Improving a minibinder against a HutD-family protein

The target is a HutD-family protein from Synergistaceae. The site centres on its N-terminal strand, whose backbone is available for pairing, along with neighbouring strands and loops. The binder is a 71-residue minibinder. All structures here are modelled, and every effect on binding comes from a calculation, not a measurement.

Target sequence: MVQAGILVVRKDELEHKRWSGGITTQLAIWPEGADYGARKFDWRISSAVVEDEESVFTPLPGIHRHLMLLEGGIELTHEGIGSRVMIPLADTEEFEGEWKTKSSGRCVDFNLMTVKGYGGKMESVAANKKIKLPMPQELRCWYGLYAIADGVAAEVEKDGRFARVTLERGDFILITYLPAPGEEISLTLGSDAAVPAVSAAVWQES

Starting binder: MSSARQYLVEEVGDLVIVRFRKGDVRLVFVFPKDKPPRRVVDFTSGGSRFRLDVDLPEDSVFVILRLRKLD

Computed backbone of the complex, before any changes:
Amino acid sequence: MVQAGILVVRKDELEHKRWSGGITTQLAIWPEGADYGARKFDWRISSAVVEDEESVFTPLPGIHRHLMLLEGGIELTHEGIGSRVMIPLADTEEFEGEWKTKSSGRCVDFNLMTVKGYGGKMESVAANKKIKLPMPQELRCWYGLYAIADGVAAEVEKDGRFARVTLERGDFILITYLPAPGEEISLTLGSDAAVPAVSAAVWQES
Amino acid sequence: MSSARQYLVEEVGDLVIVRFRKGDVRLVFVFPKDKPPRRVVDFTSGGSRFRLDVDLPEDSVFVILRLRKLD
Repeated sequence: MVQAGILVVRKDELEHKRWSGGITTQLAIWPEGADYGARKFDWRISSAVVEDEESVFTPLPGIHRHLMLLEGGIELTHEGIGSRVMIPLADTEEFEGEWKTKSSGRCVDFNLMTVKGYGGKMESVAANKKIKLPMPQELRCWYGLYAIADGVAAEVEKDGRFARVTLERGDFILITYLPAPGEEISLTLGSDAAVPAVSAAVWQES
Repeated sequence: MSSARQYLVEEVGDLVIVRFRKGDVRLVFVFPKDKPPRRVVDFTSGGSRFRLDVDLPEDSVFVILRLRKLD
């Protein structure tokens, strides 16, 4: 039984968009044909190079956000709530898009945005360690994997069967699957880098 | 029920059906489960040419889609 689809997108095939404070790369958006500018999407995965030392986030009502840094460092401030310093690859921050948020510092970041009805989780993915894809008791799942090192040997496994893809820095994989209790889909990344990729898991909630 | 997905993979009896959408282009691939051939299709969307490589490895557990923009 076919349990998953794997879409491979190379760096040169991704959409890169210049804006006043940097460059954003859209890695995936759902549903297909969604428009971020019109706020018509269910979830979005992206990475941005933030070139400004100070940034004021555009409010995004109704959107839940996950943020991780890939490089650099920032202090993130949510007005009336608090501040924190973010360490690349180690820290993730969840917050609401309608909060008044600003940041101080330059970085490269990794973002997941979801609307009500979707859950998500971001993680750094260690090399040479078998991990299990999330299997929530939900309807539909996506697993986005963004390579941050060259020569990453990605191996996806179910029931002793494999799909193998070699990734270079900036390449992206989207795995789409339906969860089932007691079933497992595993991922292993072969690499000399300790953290060759980061992931954004998304699921549709019942 | 929405058909707005970028791609969908489903199994119907001895067949695997792969549906793919990009812009106004919709592609449907049908594979025999026991002898899945690899498919490569070129198409035009939004004024750009693309190549979609659809691979269903032996044993039919994963479908791999590789999209490449052509010059």

At the start, the binder's last strand pairs with the target's N-terminal strand, with binder Val63 and Leu65 making backbone hydrogen bonds along target Ala4, Ile6 and Val8. Just before that strand, binder Asp59 forms a salt bridge with target Arg161. Each variant is made from the best design so far and compared with it.

With L67D, predicted affinity is lower. Binder Leu67, on the last strand, only grazes target Val8 and Glu13, yet with aspartate there the model finds no reliable binding arrangement. Repulsion from Glu13 is a possible cause, as is aspartate's poor fit to strands. Leucine stays.

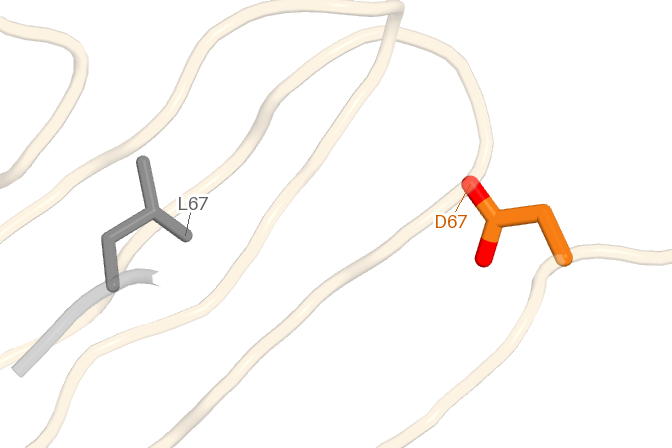
L67D laid onto the earlier pose, with the old side chain gray and the new one orange; target residues, blue in these close-ups, are too distant to appear here. The close-ups each come from a single predicted structure, whose polar contacts are dashed; the text counts only contacts that most of the models share.

V9Y/F62P makes the binder less likely to bind, by the model. Binder Val9, on the first strand, rests against target Val2, while Phe62, on the last, sits among target Ala4, Ile6, Val156, Glu157, Lys158, Phe162 and Ala163. The variant cannot be placed with confidence and is dropped. Proline removes the aromatic ring and tends to disrupt strands, making it a plausible cause, but neither mutation is tested alone.

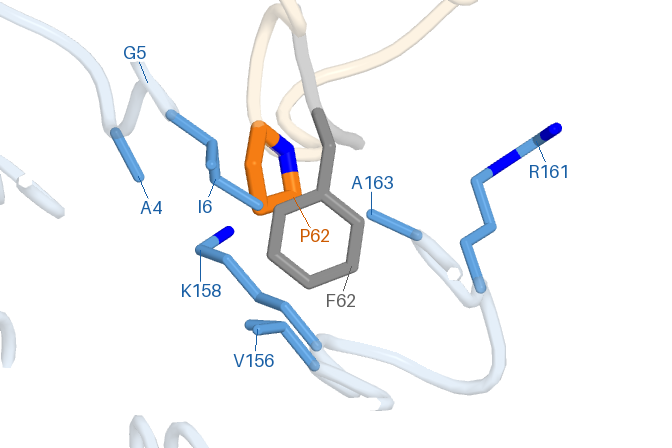
F62P, with target Ala4, Ile6, Val156, Lys158, Arg161 and Ala163 among the residues shown.

L67E lowers predicted affinity. In place of leucine's light contact with target Val8 and Glu13, there is no dependable model of the complex. Glutamate suits strands better than aspartate does, so their shared result suggests trouble with negative charge or with losing the hydrophobic side chain. The starting design stands.

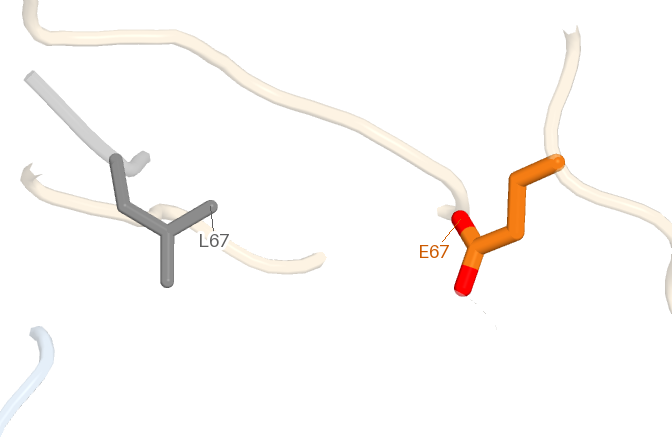
L67E laid onto the earlier pose, with no target residue near enough to draw.

V61Q leaves predicted affinity about the same. Binder Val61, in the loop before the last strand, makes a backbone hydrogen bond with target Gln3 and lies against Lys158 and Arg161. Glutamine keeps the Arg161 contact and hydrogen bonds to Lys158, but the Gln3 bond goes, as does the backbone bond between binder Ser60 and target Val2. Gains and losses may cancel, and the mutation is not kept.

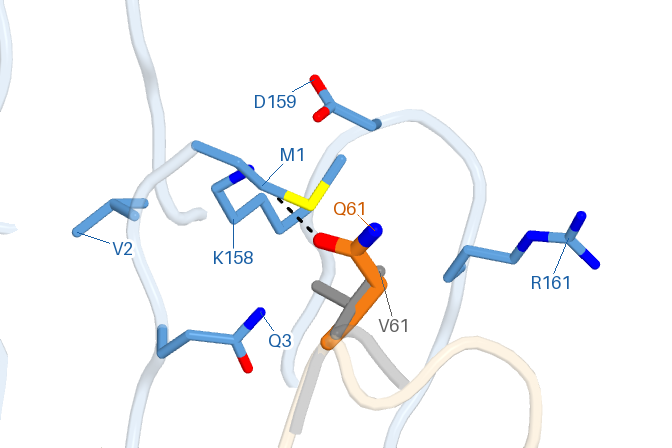
V61Q beside target Gln3, Lys158, Asp159 and Arg161.

The R5K variant is about as likely to bind, by the model. Binder Arg5, in the N-terminal loop, only brushes target Trp30 and Arg140, and lysine finds no lasting contact. Elsewhere, binder Val61 settles against target Gln3, while Ser60 loses its bond to target Val2. Exchanging one long, positive side chain for another seems to matter little, so it is set aside.

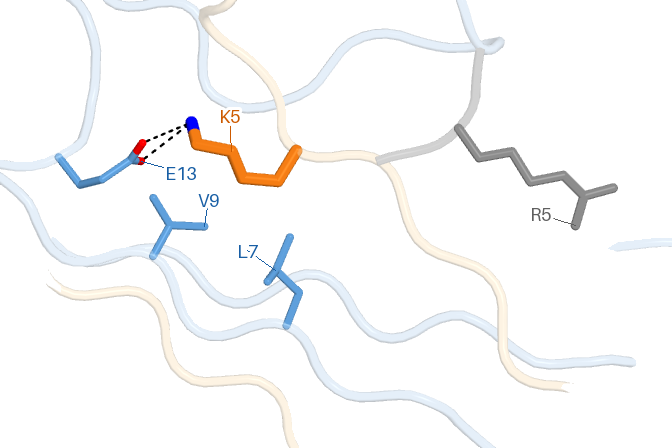
R5K, with the old binder laid onto the new pose, near target Leu7, Val9 and Glu13.

For K33Y, predicted affinity is essentially unchanged. Binder Lys33, a loop residue, has no stable partner on the target, whereas tyrosine lies against target Met1 and hydrogen bonds to its backbone. Binder Arg21 also gains a salt bridge to target Glu32, while the Ser60 bond to target Val2 is lost, among other adjustments. Chain ends are often mobile, which may limit the value of holding Met1. Lysine is retained.

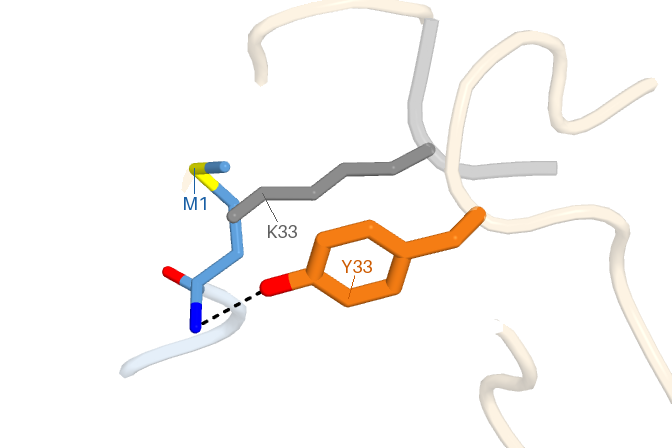
K33Y next to target Met1.

L65D leaves the binder less likely to bind, by the model. Binder Leu65 is central to the strand pairing, with backbone hydrogen bonds to target Ile6 and Val8 and its side chain against Leu7. The aspartate variant has no convincing placement and is discarded. A charged group is probably a poor neighbour for Leu7, and it may unsettle the pairing too.

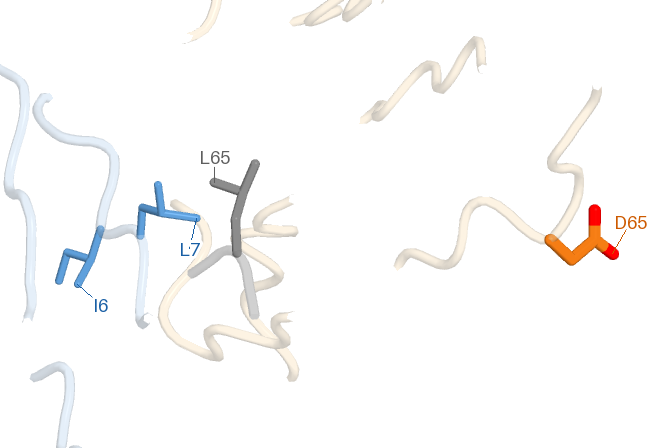
L65D laid onto the earlier pose, beside target Ile6 and Leu7.

V61E makes little difference to predicted affinity. Like valine, glutamate lies against target Lys158 and Arg161, and it adds a salt bridge to Lys158, but it also comes close to the negative Asp159. The binder shifts, moving this residue's backbone bond from target Gln3 to Ala4, and binder Val9, Val16 and Ser60 lose contact with target Val2. These costs may offset the salt bridge. Valine stays.

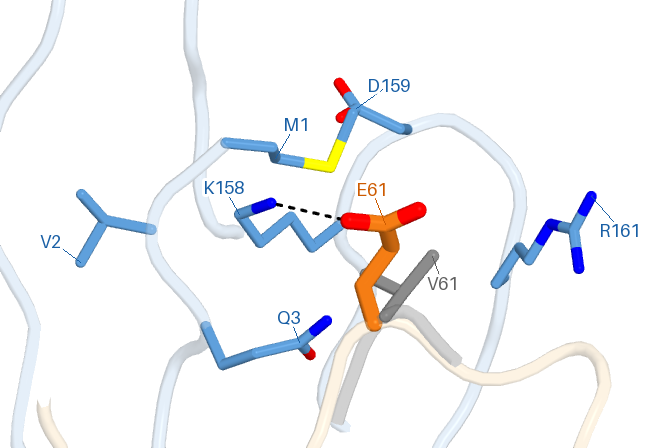
V61E with target Val2, Gln3, Lys158, Asp159 and Arg161.

Predicted affinity is lower for L65K. Where leucine pairs with the target strand and covers Leu7, lysine yields no trustworthy complex. Since both charges fare badly here, the likely need is for a hydrophobic side chain. The starting design is still the best design so far.

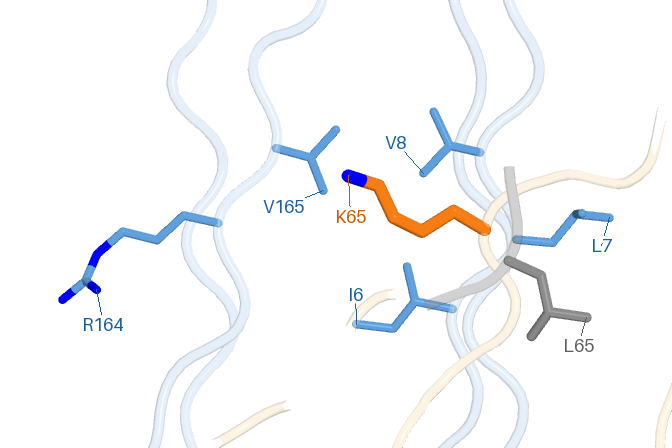
L65K laid onto the earlier pose, with target Ile6, Leu7, Val8, Arg164 and Val165.

With R5P/S60P, the binder is far more likely to bind, by the model. Binder Pro5 sits against target Leu7, replacing arginine's faint contact with Trp30 and Arg140. Pro60, in the loop before the last strand, gives up serine's backbone bond to target Val2 and has no steady partner. Binder Ser2 now hydrogen bonds to target Gln26, and binder Gln6 to the backbone of target Ile29 and Pro31, while binder Val9 and Glu11 release target Val2. Proline restricts backbone motion, so these loops may be held in a more suitable shape, though the effect cannot be assigned to either mutation. Both are carried forward.

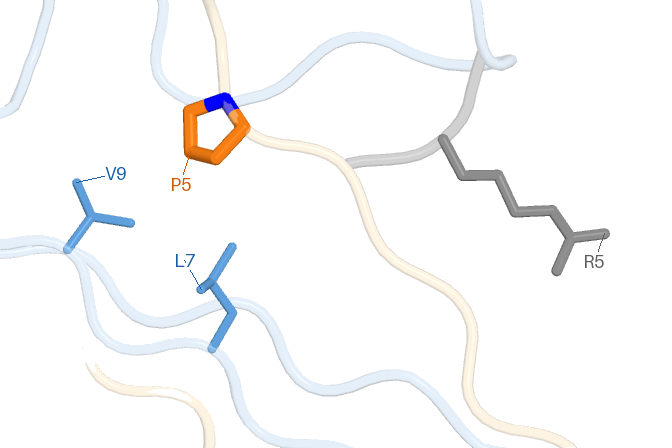
R5P, with the old binder laid onto the new pose, beside target Leu7 and Val9.

With Y7A/E11Y, predicted affinity is much lower. Both positions lie on the binder's first strand. In the best design so far, Tyr7 hydrogen bonds to the backbone of target Gly5, Ile6, Leu174 and Thr176, and nestles against Gly5, Leu7, Leu174 and Thr176. Alanine keeps only the Leu7 contact. At position 11, tyrosine trades glutamate's contact with target Met1 for Val2 and Gln3, and binder Val9 gains contact with target Gly5. Losing Tyr7's ring and hydroxyl is the likeliest explanation, although the mutations are not separated. Neither is kept.

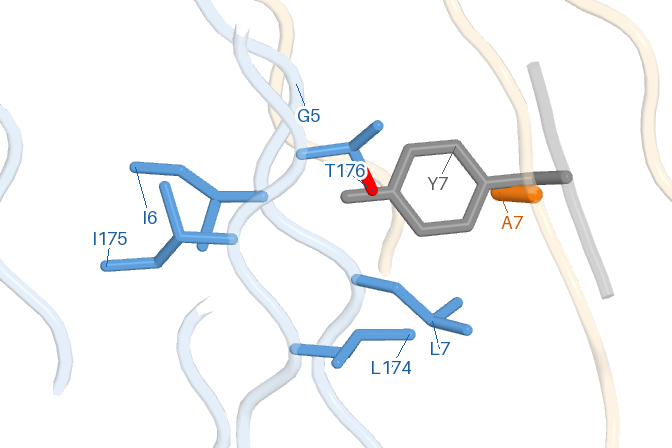
Y7A among target Gly5, Ile6, Leu7, Leu174, Ile175 and Thr176.

F50W gives higher predicted affinity. Binder Phe50, on the fifth strand, makes no consistent contact with the target, but tryptophan rests against Glu13 in a target helix. The larger ring probably bridges a gap, and even a charged residue such as glutamate offers methylene groups to pack against. Trp50 joins the two prolines in the best design so far.

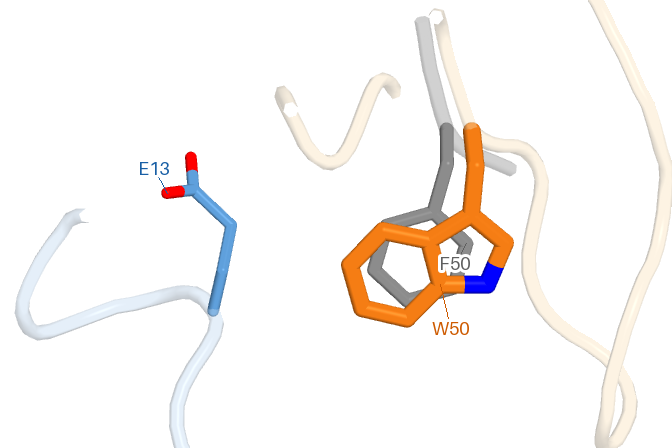
F50W beside target Glu13.

By the model, V30T is neither more nor less likely to bind to any real degree. Position 30 is on the binder's third strand, where neither valine nor the similarly shaped threonine engages the target. Binder Ile64 loses contact with target Ala163 at no evident cost. The mutation is left out.

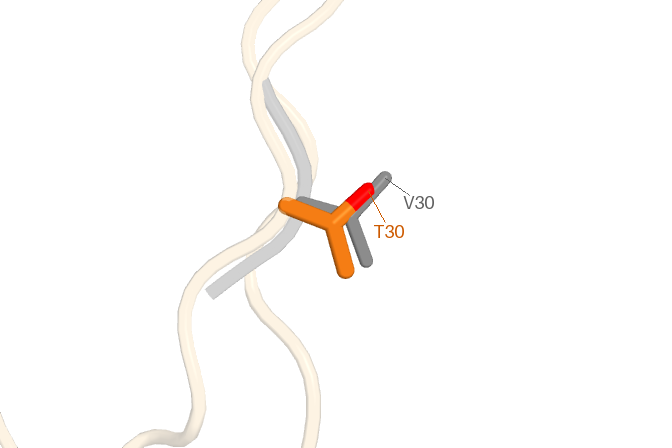
V30T, with no target residue close enough to show.

V61A leaves predicted affinity roughly level. Binder Val61 by now makes its backbone bond with target Ala4, and alanine preserves both that and the contacts with Lys158 and Arg161. Binder Gln6 gains a bond to the backbone of target Gly33 and Glu11 touches target Val2, while Phe62 and Ile64 lose target Arg161 and Ala163, respectively. Together with glutamine and glutamate, this suggests a tolerant position. Valine is retained.

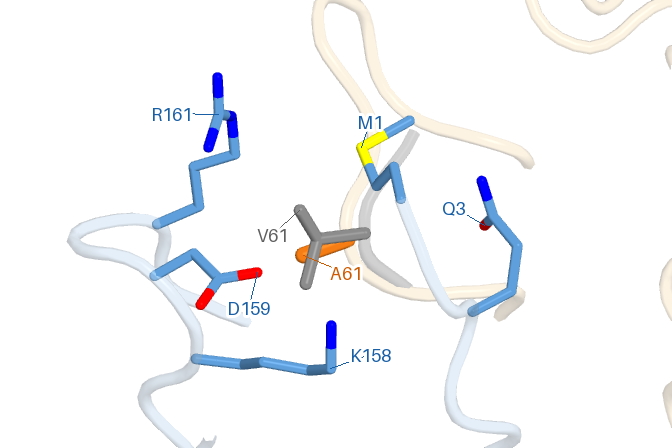
V61A with target Met1, Gln3, Lys158, Asp159 and Arg161.

P37A makes the binder more likely to bind, by the model. Neither proline nor alanine at this spot on the binder's fourth strand has a steady target contact. Elsewhere, binder Val16 gains contact with target Gln3, and Ile64 loses target Ala163. The contacts do not explain the gain, though removing a proline may let the strand form more regularly. The mutation is kept.

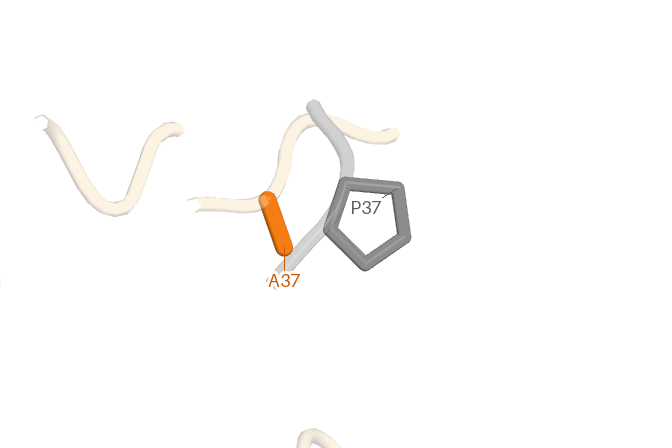
P37A, with no target residue within drawing range.

The best design overall is R5P/P37A/F50W/S60P, with a confidently modelled interface and much higher predicted affinity than the start.

Final binder: MSSAPQYLVEEVGDLVIVRFRKGDVRLVFVFPKDKPARRVVDFTSGGSRWRLDVDLPEDPVFVILRLRKLD

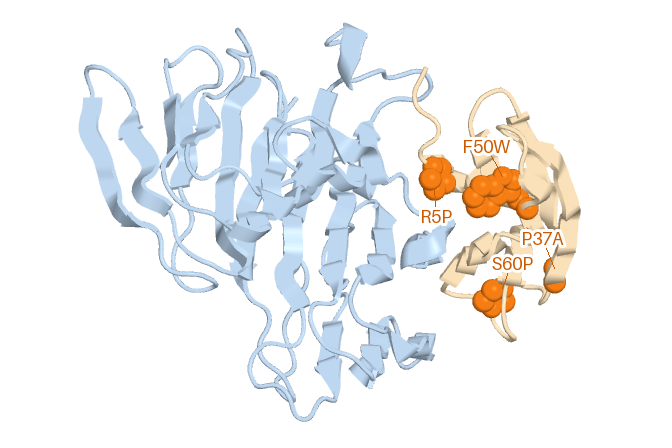
The final complex, with the target pale blue, the binder pale orange and the side chains that differ from the start as orange spheres.

For this target, the predictions favor a binder that pairs its backbone with target Ala4, Ile6 and Val8, here through binder positions 61, 63, 65 and 67. They favor hydrophobic leucine over either charge at 65, and over acidic residues at 67. Binder Phe62 and Tyr7 look like the aromatic anchors, the former beside target Ile6 and Val156, the latter also hydrogen bonding to the backbone around Gly5 and Leu174. Replacing them with proline or alanine, respectively, is best avoided, although that evidence comes from double mutations.

Around this core, the predictions favor prolines at binder positions 5 and 60 together, a large ring at 50 to reach target Glu13, and alanine over proline at 37. Position 61 accepts small, polar or acidic side chains, and adding polar contacts to target Lys158 or Met1 brings no clear predicted benefit.